Changing a nanobody against a Dyadobacter DUF306 protein

The starting design was a nanobody (VHH) modelled against a DUF306 domain-containing protein from Dyadobacter. It lay across the target's helices and a neighbouring strand, with its CDR3 loop supplying most of the contact.

Target sequence, possibly one domain of the protein: MNRIYFELYSKSREATIYTIRFEGCLSTETDLFVDEYLEKGFSEDILAIKRWLINIENRGAQLRYFRAENNVFAGPVSFSRLRIYCIRCSHNIVVIDGGGEKKGQKTQDGAETWKAMKLMMAIDEKLIVKIQENEIRYSNDLMTLEGELFIDLKL

Starting nanobody: QVQLVESGGGVVQPGRSLRLSCAASGFDFSLFGMGWYRQAPGKQRELVASISDDGRRTNYADSVKGRFTISRDNSKNTMYLQMNSLKPEDTAVYYCARLTLLFDPVVIRPLYWGQGTQVTVSS

Computed backbone of the complex, before any changes:
């Protein structure tokens, strides 16, 4: 079992963005993804992801901002060589992970995008159970997650 | 590799000023918010000030508001902290930190730190 923590990435008026961190790691998965692709020379694509996240902060997690990927989502939907995977909990709450370089039209066309999508699908399954069991819940104003903000995942 | 190098610390008397600098390298400085933290002996490291990637948004700890000013020059990959009206309680090691892609004054989670620069305010 690997423990994964949901950690605040940003909180704004229209949306709260969480990321994930494996227990024992100093870095979140989003930080690792960003640094990897900046080092690989994808600065414009990281800027595109940043602008996409800022739109969510300013306007909420509108469904049109996301590409559906099985039970999870990805973005940006606009031009970018990179794709980041996420769980859209609500209009006001998003959990982001990492991602990878698009190698074709489909997520399974690239090993990194496939791996990132599969991880988020597993996290989503566990998060749904935690919410159903009231171990994780929405705050009264519906803007944040409360409770025991972690899951245990078999990898 | 991400590198953050602080400078400008020293020993000063109460009421005087210091200006700290943080030289950044190994990453695209203009993509990230930046912050100053400090750690006094026996205390936990605390946020002093933070600044957005474009410099338009700032946040300050209550204890330094009105006395300290954070700024940045993206063309020089450098962040600054102007510290005016220094008090003995400002004595600490000051650390430069790179924040995440997003600026959020409530959630600031520094991943990379500099080595720190000592500021000592004593009569």
């Amino acid at each position: 079992m690997n423990r994964i923590y949901f950690e605040l990435y940003s909180k704004s008026r229209e949306a709260t963005i969480y990321t994930i961190r494996f227990e024992g790691c100093l870095s979140t998965e989003t930080d690792l993804f960003v640094d990897e692709y900046l080092e690989k020379g994808f600065s414009e694509d990281i800027l595109a992801i940043k602008r996409w996240l800022i739109n969510i902060e300013n306007r909420g997690a509108q469904l049109r901002y996301f590409r559906a990927e099985n039970n999870v989502f990805a973005g940006p939907v606009s031009f970018s060589r990179l794709r980041i995977y996420c769980i859209r909990c609500s209009h006001n709450i998003v959990v982001i992970d990492g991602g990878g370089e698009k190698k074709g039209q489909k997520t399974q066309d690239g090993a990194e995008t496939w791996k990132a999508m599969k991880l988020m699908m597993a996290i989503d399954e566990k998060l749904i159970v935690k919410i159903q069991e009231n171990e994780i819940r929405y705050s009264n104003d519906l803007m944040t997650l409360e409770g025991e903000l972690f899951i245990d995942l078999k990898l | 590799q991400v590198q953050l190098v602080e400078s400008g610390g020293g020993v000063v008397q109460p009421g005087r000023s210091l200006r700290l600098s943080c030289a950044a390298s190994g990453f695209d400085f203009s993509l990230f918010g930046m912050g100053w933290y400090r750690q006094a002996p026996g205390k936990q490291r605390e946020l002093v000030a933070s600044i957005s990637d474009d410099g338009r948004r700032t946040n300050y700890a209550d204890s330094v508001k009105g006395r300290f000013t954070i700024s940045r020059d993206n063309s020089k990959n450098t962040m600054y902290l102007q510290m005016n009206s220094l008090k003995p309680e400002d004595t600490a090691v000051y650390y430069c930190a790179r924040l995440t892609l997003l600026f959020d004054p409530v959630v600031i989670r520094p991943l990379y730190w500099g080595q720190g620069t000592q500021v000592t305010v004593s009569s």

Residues are numbered sequentially along each chain, without an antibody numbering scheme. CDR3 followed the target strand from E7 to K11 and reached helical residues including D35 and K50. CDR1 rested on target V34, L38 and L47, while CDR2 met K50. All structures and shifts in binding were computed, and none was checked by measurement. Each trial altered the best design so far, called the reference, and was compared with it.

Trial 1 made the change L102N in CDR3, where the leucine lay against target Y9, S10, L53 and E57. The modelled interaction became far weaker, and the change was dropped. The variant could not be placed reliably on the target. A polar amide was probably a poor substitute for leucine in this partly hydrophobic spot between strand and helix.

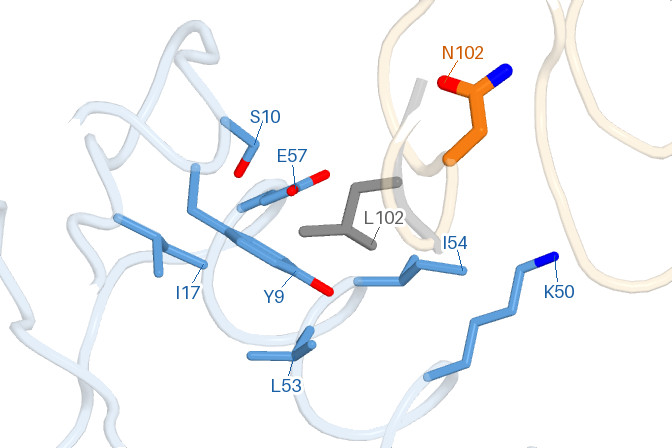
L102N is shown with the old side chain in gray, the new one in orange and target residues, including Y9, S10, L53 and E57, in blue. In every panel, a dashed line is a polar contact in that particular model; only those that persist from model to model count as bonds in the text.

Trial 2 tested R98S/T100V in CDR3. The arginine had formed a salt bridge with target D35, and the threonine had touched target Y9. This pair greatly weakened the modelled interaction and was discarded. No dependable pose emerged. Loss of the salt bridge was a plausible cause, although neither change was tested alone.

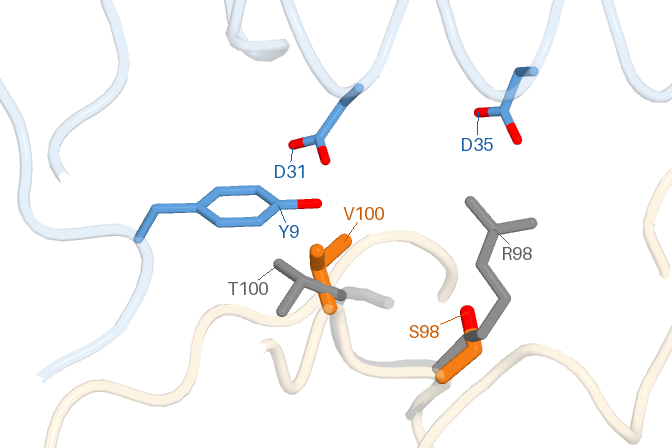
R98S/T100V is shown near target Y9, D31 and D35, with the variant laid onto the earlier design's pose.

In trial 3, L111I replaced a CDR3 leucine that rested on target S27 and D31. The modelled interaction stayed about the same, so the reference stood. Isoleucine met target L26 and S27, apparently trading one modest contact for another.

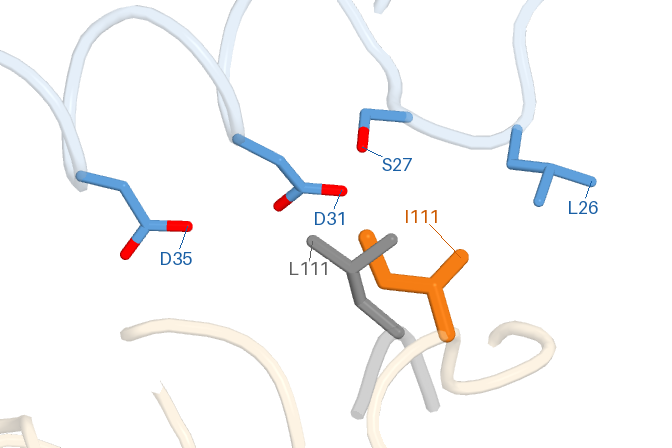
L111I is shown beside target L26, S27, D31 and D35.

Trial 4 combined T100Y/L102N, at CDR3 positions that both touched target Y9, with the leucine also reaching S10, L53 and E57. The result was a far weaker modelled interaction, and neither change was kept. The placement of the nanobody was uncertain. Since L102N alone had done similar harm, little could be learned about the tyrosine.

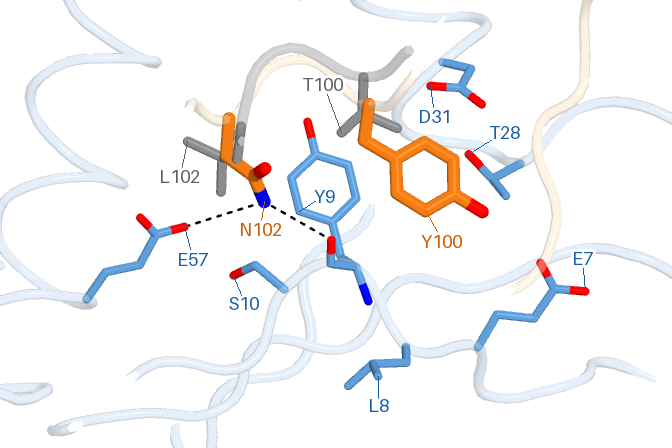
T100Y/L102N is shown among target residues including E7, Y9, D31 and E57.

Trial 5 moved to CDR1 with F32H, where phenylalanine sat against target V34 and L38. The modelled interaction weakened sharply, and phenylalanine stayed. There was no trustworthy pose to inspect, but the smaller, more polar histidine ring probably suited these aliphatic side chains less well.

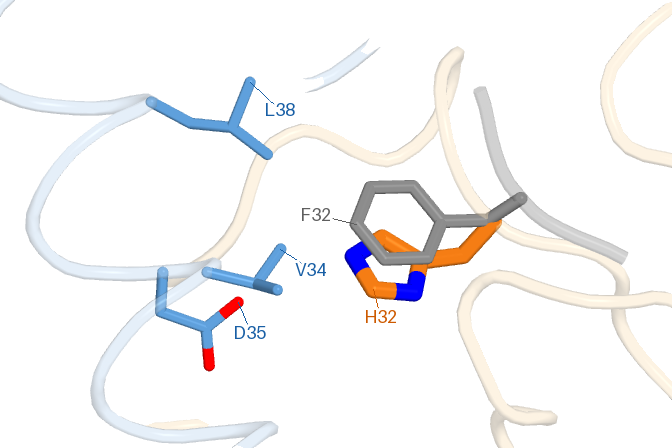
F32H is shown with target V34, D35 and L38.

Trial 6 introduced Y112K in CDR3. The tyrosine had leaned on target D35 and hydrogen-bonded to it. The modelled interaction got stronger, and this variant became the reference. Lysine only grazed D35, and binder L31 lost its contact with target L38, so direct contacts did not explain the gain. A positive charge near the acidic target residues D31 and D35 may have helped at longer range.

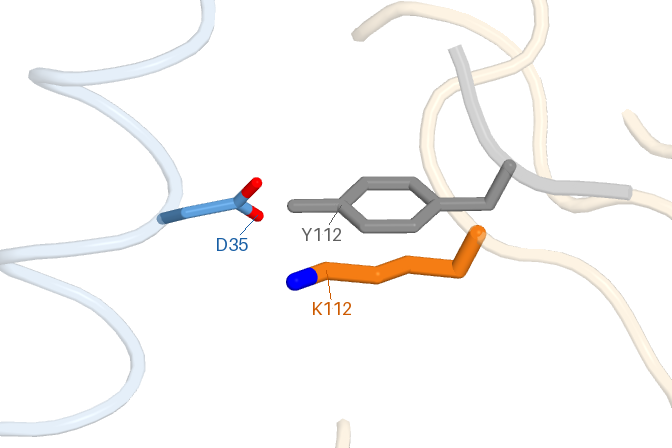
Y112K is shown next to target D35.

In trial 7, D53Q replaced the CDR2 aspartate that formed a salt bridge with target K50. A much weaker modelled interaction followed, and the change was rejected. Glutamine hardly reached K50. It seemed to give up the charge pairing with little in return, even though binder K112 gained a salt bridge to target D35.

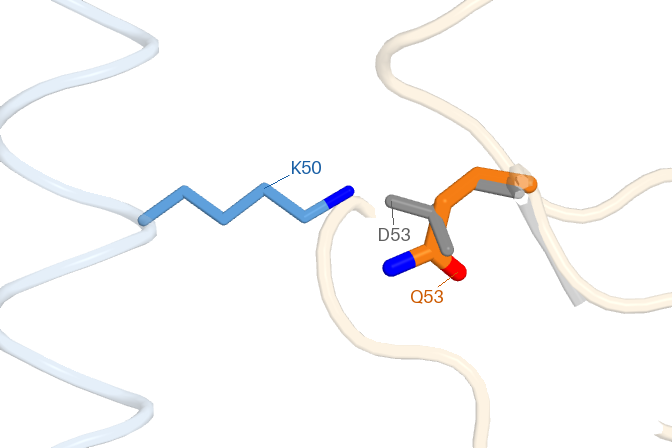
D53Q is shown next to target K50.

Trial 8 tested D104S/L111T in CDR3. In the reference, the aspartate touched target S10 and hydrogen-bonded to the backbone of K11, while the leucine lay on target D31. The modelled interaction became far stronger, and both changes joined Y112K in the reference. Serine still touched S10, and threonine just brushed D31. Elsewhere, binder L102 reached target I54, and binder K112 formed a salt bridge with target D35. Removing a negative charge near an acidic surface, or letting the loop settle with smaller side chains, might have helped, but neither change could be credited alone.

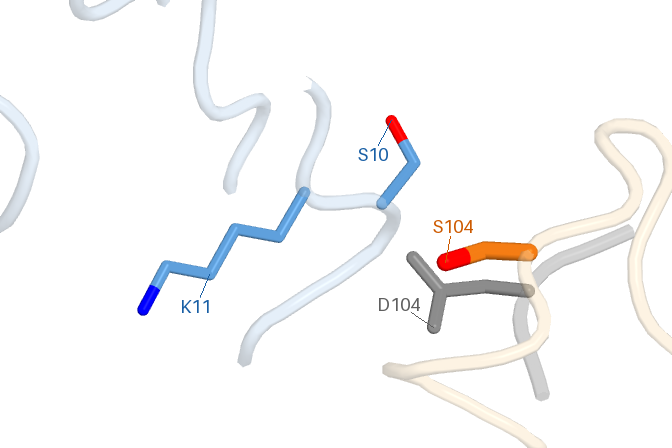
D104S is shown beside target S10 and K11.

Trial 9 paired changes in CDR1 and CDR3, F32Y/L102V. The phenylalanine had covered target V34 and L38, and the leucine had contacted target Y9, S10, L53 and I54. Together they made the modelled interaction far weaker and were set aside. No reliable arrangement of the complex was found. An added hydroxyl against a hydrophobic patch, the shorter reach of valine, or both could have been responsible.

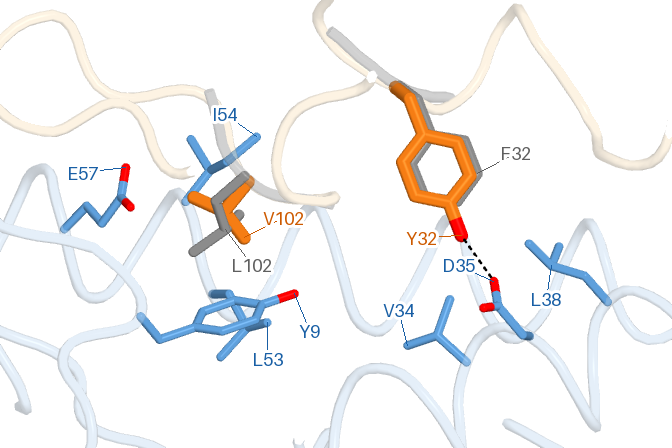
F32Y/L102V is shown among target residues including Y9, V34, L38, L53 and I54.

Trial 10 made L31V/V107L. Binder L31 in CDR1 touched target L47 and made a backbone hydrogen bond to K50, while binder V107 in CDR3 lay along target L8, Y9 and S10. The modelled interaction was much weaker, leaving the reference unchanged. Both new residues kept those contacts. Binder R109 gained a salt bridge to target E7, and binder L102 lost target I54. These shifts did not readily explain so large a loss.

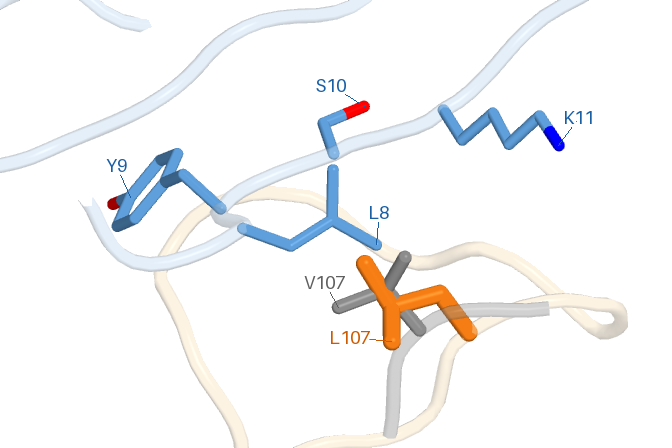
V107L is shown along target L8, Y9, S10 and K11.

In trial 11, D28T/T100S altered a CDR1 aspartate that skimmed target S43 and the CDR3 threonine on target Y9. The modelled interaction strengthened, and both changes were carried forward. Binder T28 lightly touched target L38 and S43, and S100 stayed on Y9. Binder L101 gained a backbone hydrogen bond to target K50. Binder R109 exchanged a salt bridge with target D31 for one with E7 and hydrogen-bonded to the backbone of L8, while binder L102 lost target I54. The benefit may have come from CDR3 reseating, though which change drove it was unclear.

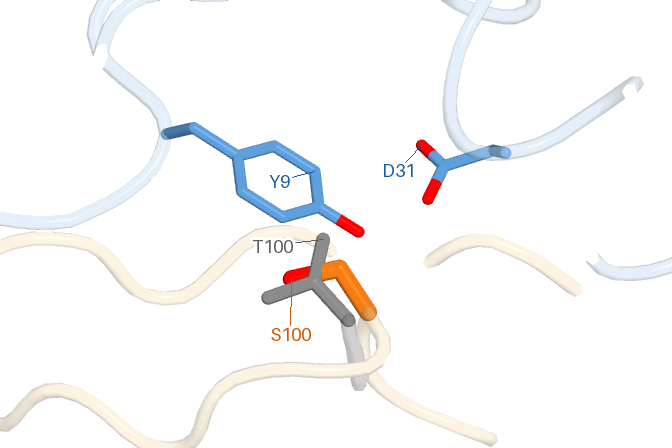
T100S is shown with target Y9 and D31.

Trial 12 tested D53W/R57S in CDR2. The aspartate had paired with target K50, whereas the arginine had no lasting target contact. The modelled interaction was essentially unchanged, and the pair was not adopted. Tryptophan lay against target K50 and I54, and serine found no regular partner. Packing by the large ring may have made up for the missing salt bridge.

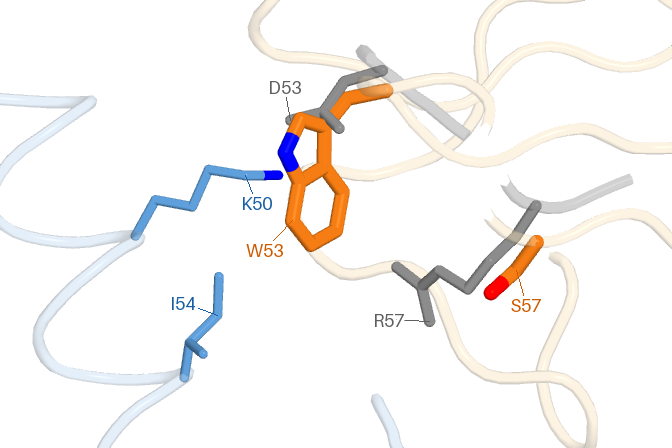
D53W/R57S is shown with target K50 and I54.

Trial 13 combined D53T/S100R, replacing the CDR2 partner of target K50 and the CDR3 serine on target Y9. The modelled interaction got weaker, so the reference was retained. Threonine scarcely met K50. Arginine formed salt bridges with target E7 and D31, hydrogen-bonded to the backbone of L8 and lay against Y9 and D31. However, binder L101 and R109 lost hydrogen bonds to the target strand, and binder L102 traded target S10 for I54. The arginine's new contacts were perhaps outweighed by disturbance of its neighbours or by the lost pairing with K50.

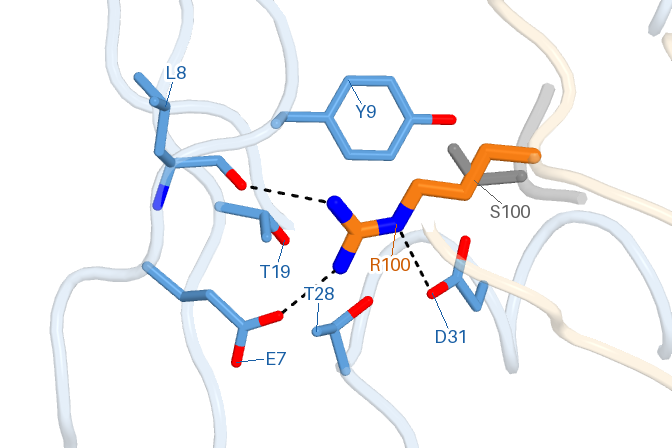
S100R is shown among target residues including E7, L8, Y9 and D31.

Trial 14 made L101I in CDR3. The leucine nestled against target V34, I46 and K50, with backbone hydrogen bonds to Y9 and K50. The modelled interaction held about level, and leucine was kept. Isoleucine preserved the contacts with V34 and K50 but lost those with I46 and Y9, while binder L102 picked up target E57. The site appeared to tolerate a differently branched hydrophobic residue of the same size.

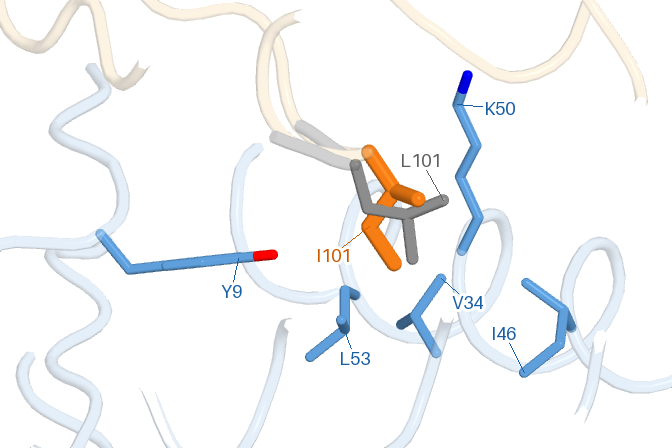
L101I is shown with target Y9, V34, I46, K50 and L53.

Trial 15 tested D53W alone, again removing the CDR2 salt bridge to target K50. The modelled interaction came out neither clearly stronger nor weaker, and aspartate remained. The ring once more rested on target K50 and I54. Set beside the glutamine result, this suggested that the position needed a real hold on the helix, whether by charge or by broad packing.

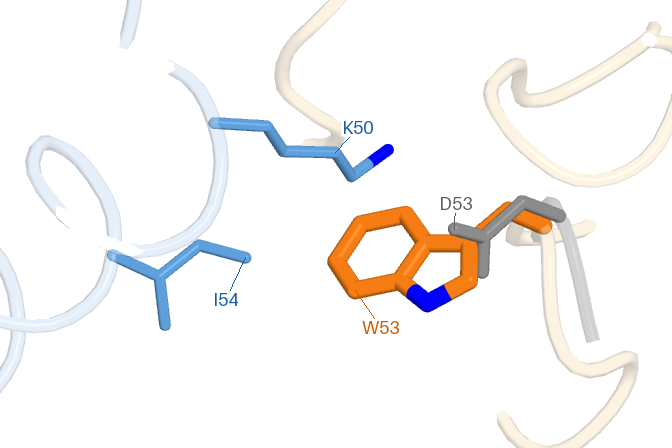
D53W is shown beside target K50 and I54.

In trial 16, L31S/V107Y replaced the CDR1 leucine that contacted target L47 and K50 and the CDR3 valine on target L8, Y9 and S10. The modelled interaction weakened greatly, and both changes were dropped. Serine kept the leucine's contacts, but tyrosine touched only L8. Binder L101 also lost its packing on target V34 and its backbone hydrogen bonds to Y9 and K50. The bulky ring may have displaced CDR3, although serine's smaller hydrophobic surface could also have mattered.

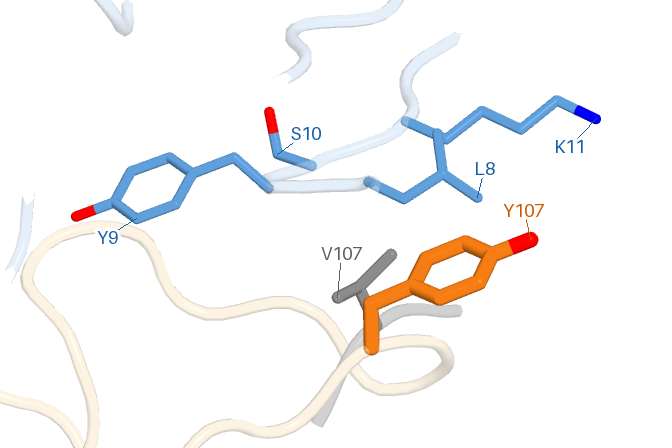
V107Y is shown along target L8, Y9, S10 and K11.

Trial 17 tested D53N/R109G. The CDR2 aspartate had paired with target K50. The CDR3 arginine had formed a salt bridge with target E7, hydrogen-bonded to the backbone of L8 and rested on target T28. The modelled interaction became far weaker, and the reference stood. Asparagine only brushed K50, and glycine made no persistent contact. A new hydrogen bond from binder T28 to target S43 and contact between binder L102 and target E57 evidently did not compensate. The lost charge pairs were the likely cause, possibly compounded by glycine's flexibility.

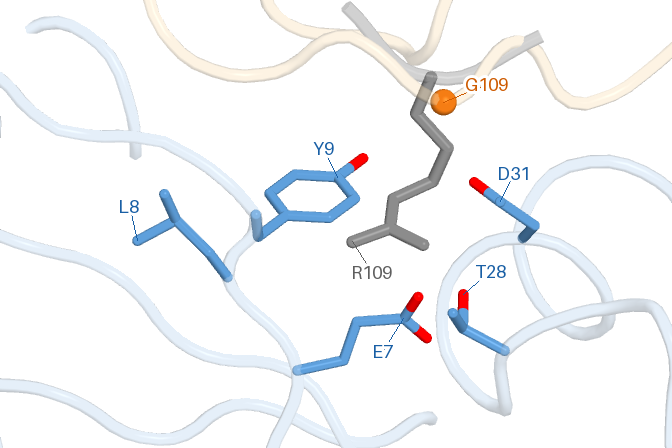
R109G is shown with target E7, L8, Y9, T28 and D31.

The best design overall was the reference established in trial 11, carrying D28T/T100S/D104S/L111T/Y112K. Its modelled interaction was far stronger than that of the starting design, and its interface was predicted with confidence.

Final nanobody: QVQLVESGGGVVQPGRSLRLSCAASGFTFSLFGMGWYRQAPGKQRELVASISDDGRRTNYADSVKGRFTISRDNSKNTMYLQMNSLKPEDTAVYYCARLSLLFSPVVIRPTKWGQGTQVTVSS

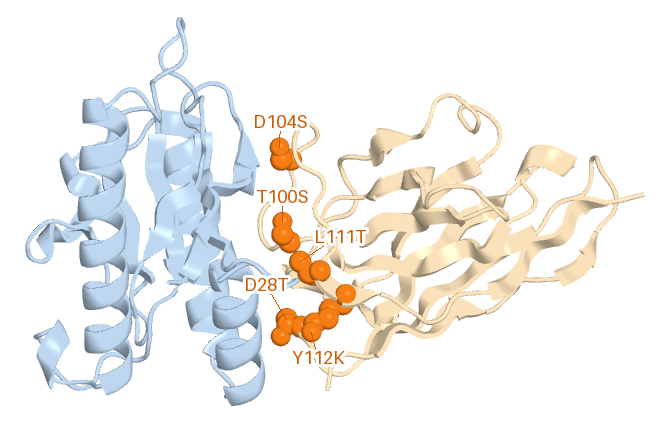
The whole final complex is shown with the target in pale blue, the binder in pale orange and the side chains that differ from the start as orange spheres.

Against this target, the predictions favored a hydrophobic centre: binder F32 on target V34 and L38, leucine or isoleucine at binder position 101 against target V34 and K50, and binder L102 between target Y9 and L53. Around it they favored complementary charges, with binder R98 and K112 facing target D35, binder R109 facing target E7, and binder D53 facing target K50. Tryptophan served about as well at position 53. Small hydroxyl-bearing residues were favored at binder positions 28, 100, 104 and 111, as was keeping binder L31 and V107, although the evidence for these, and for R98 and R109, came from paired changes.

The predictions argued against more polar residues at binder positions 32 and 102, and against neutral polar residues at 53 that neither paired with target K50 nor packed against it. Less certainly, they also disfavored removing the interface arginines or placing bulky side chains at binder positions 100 and 107, where CDR3 lay close along the target strand.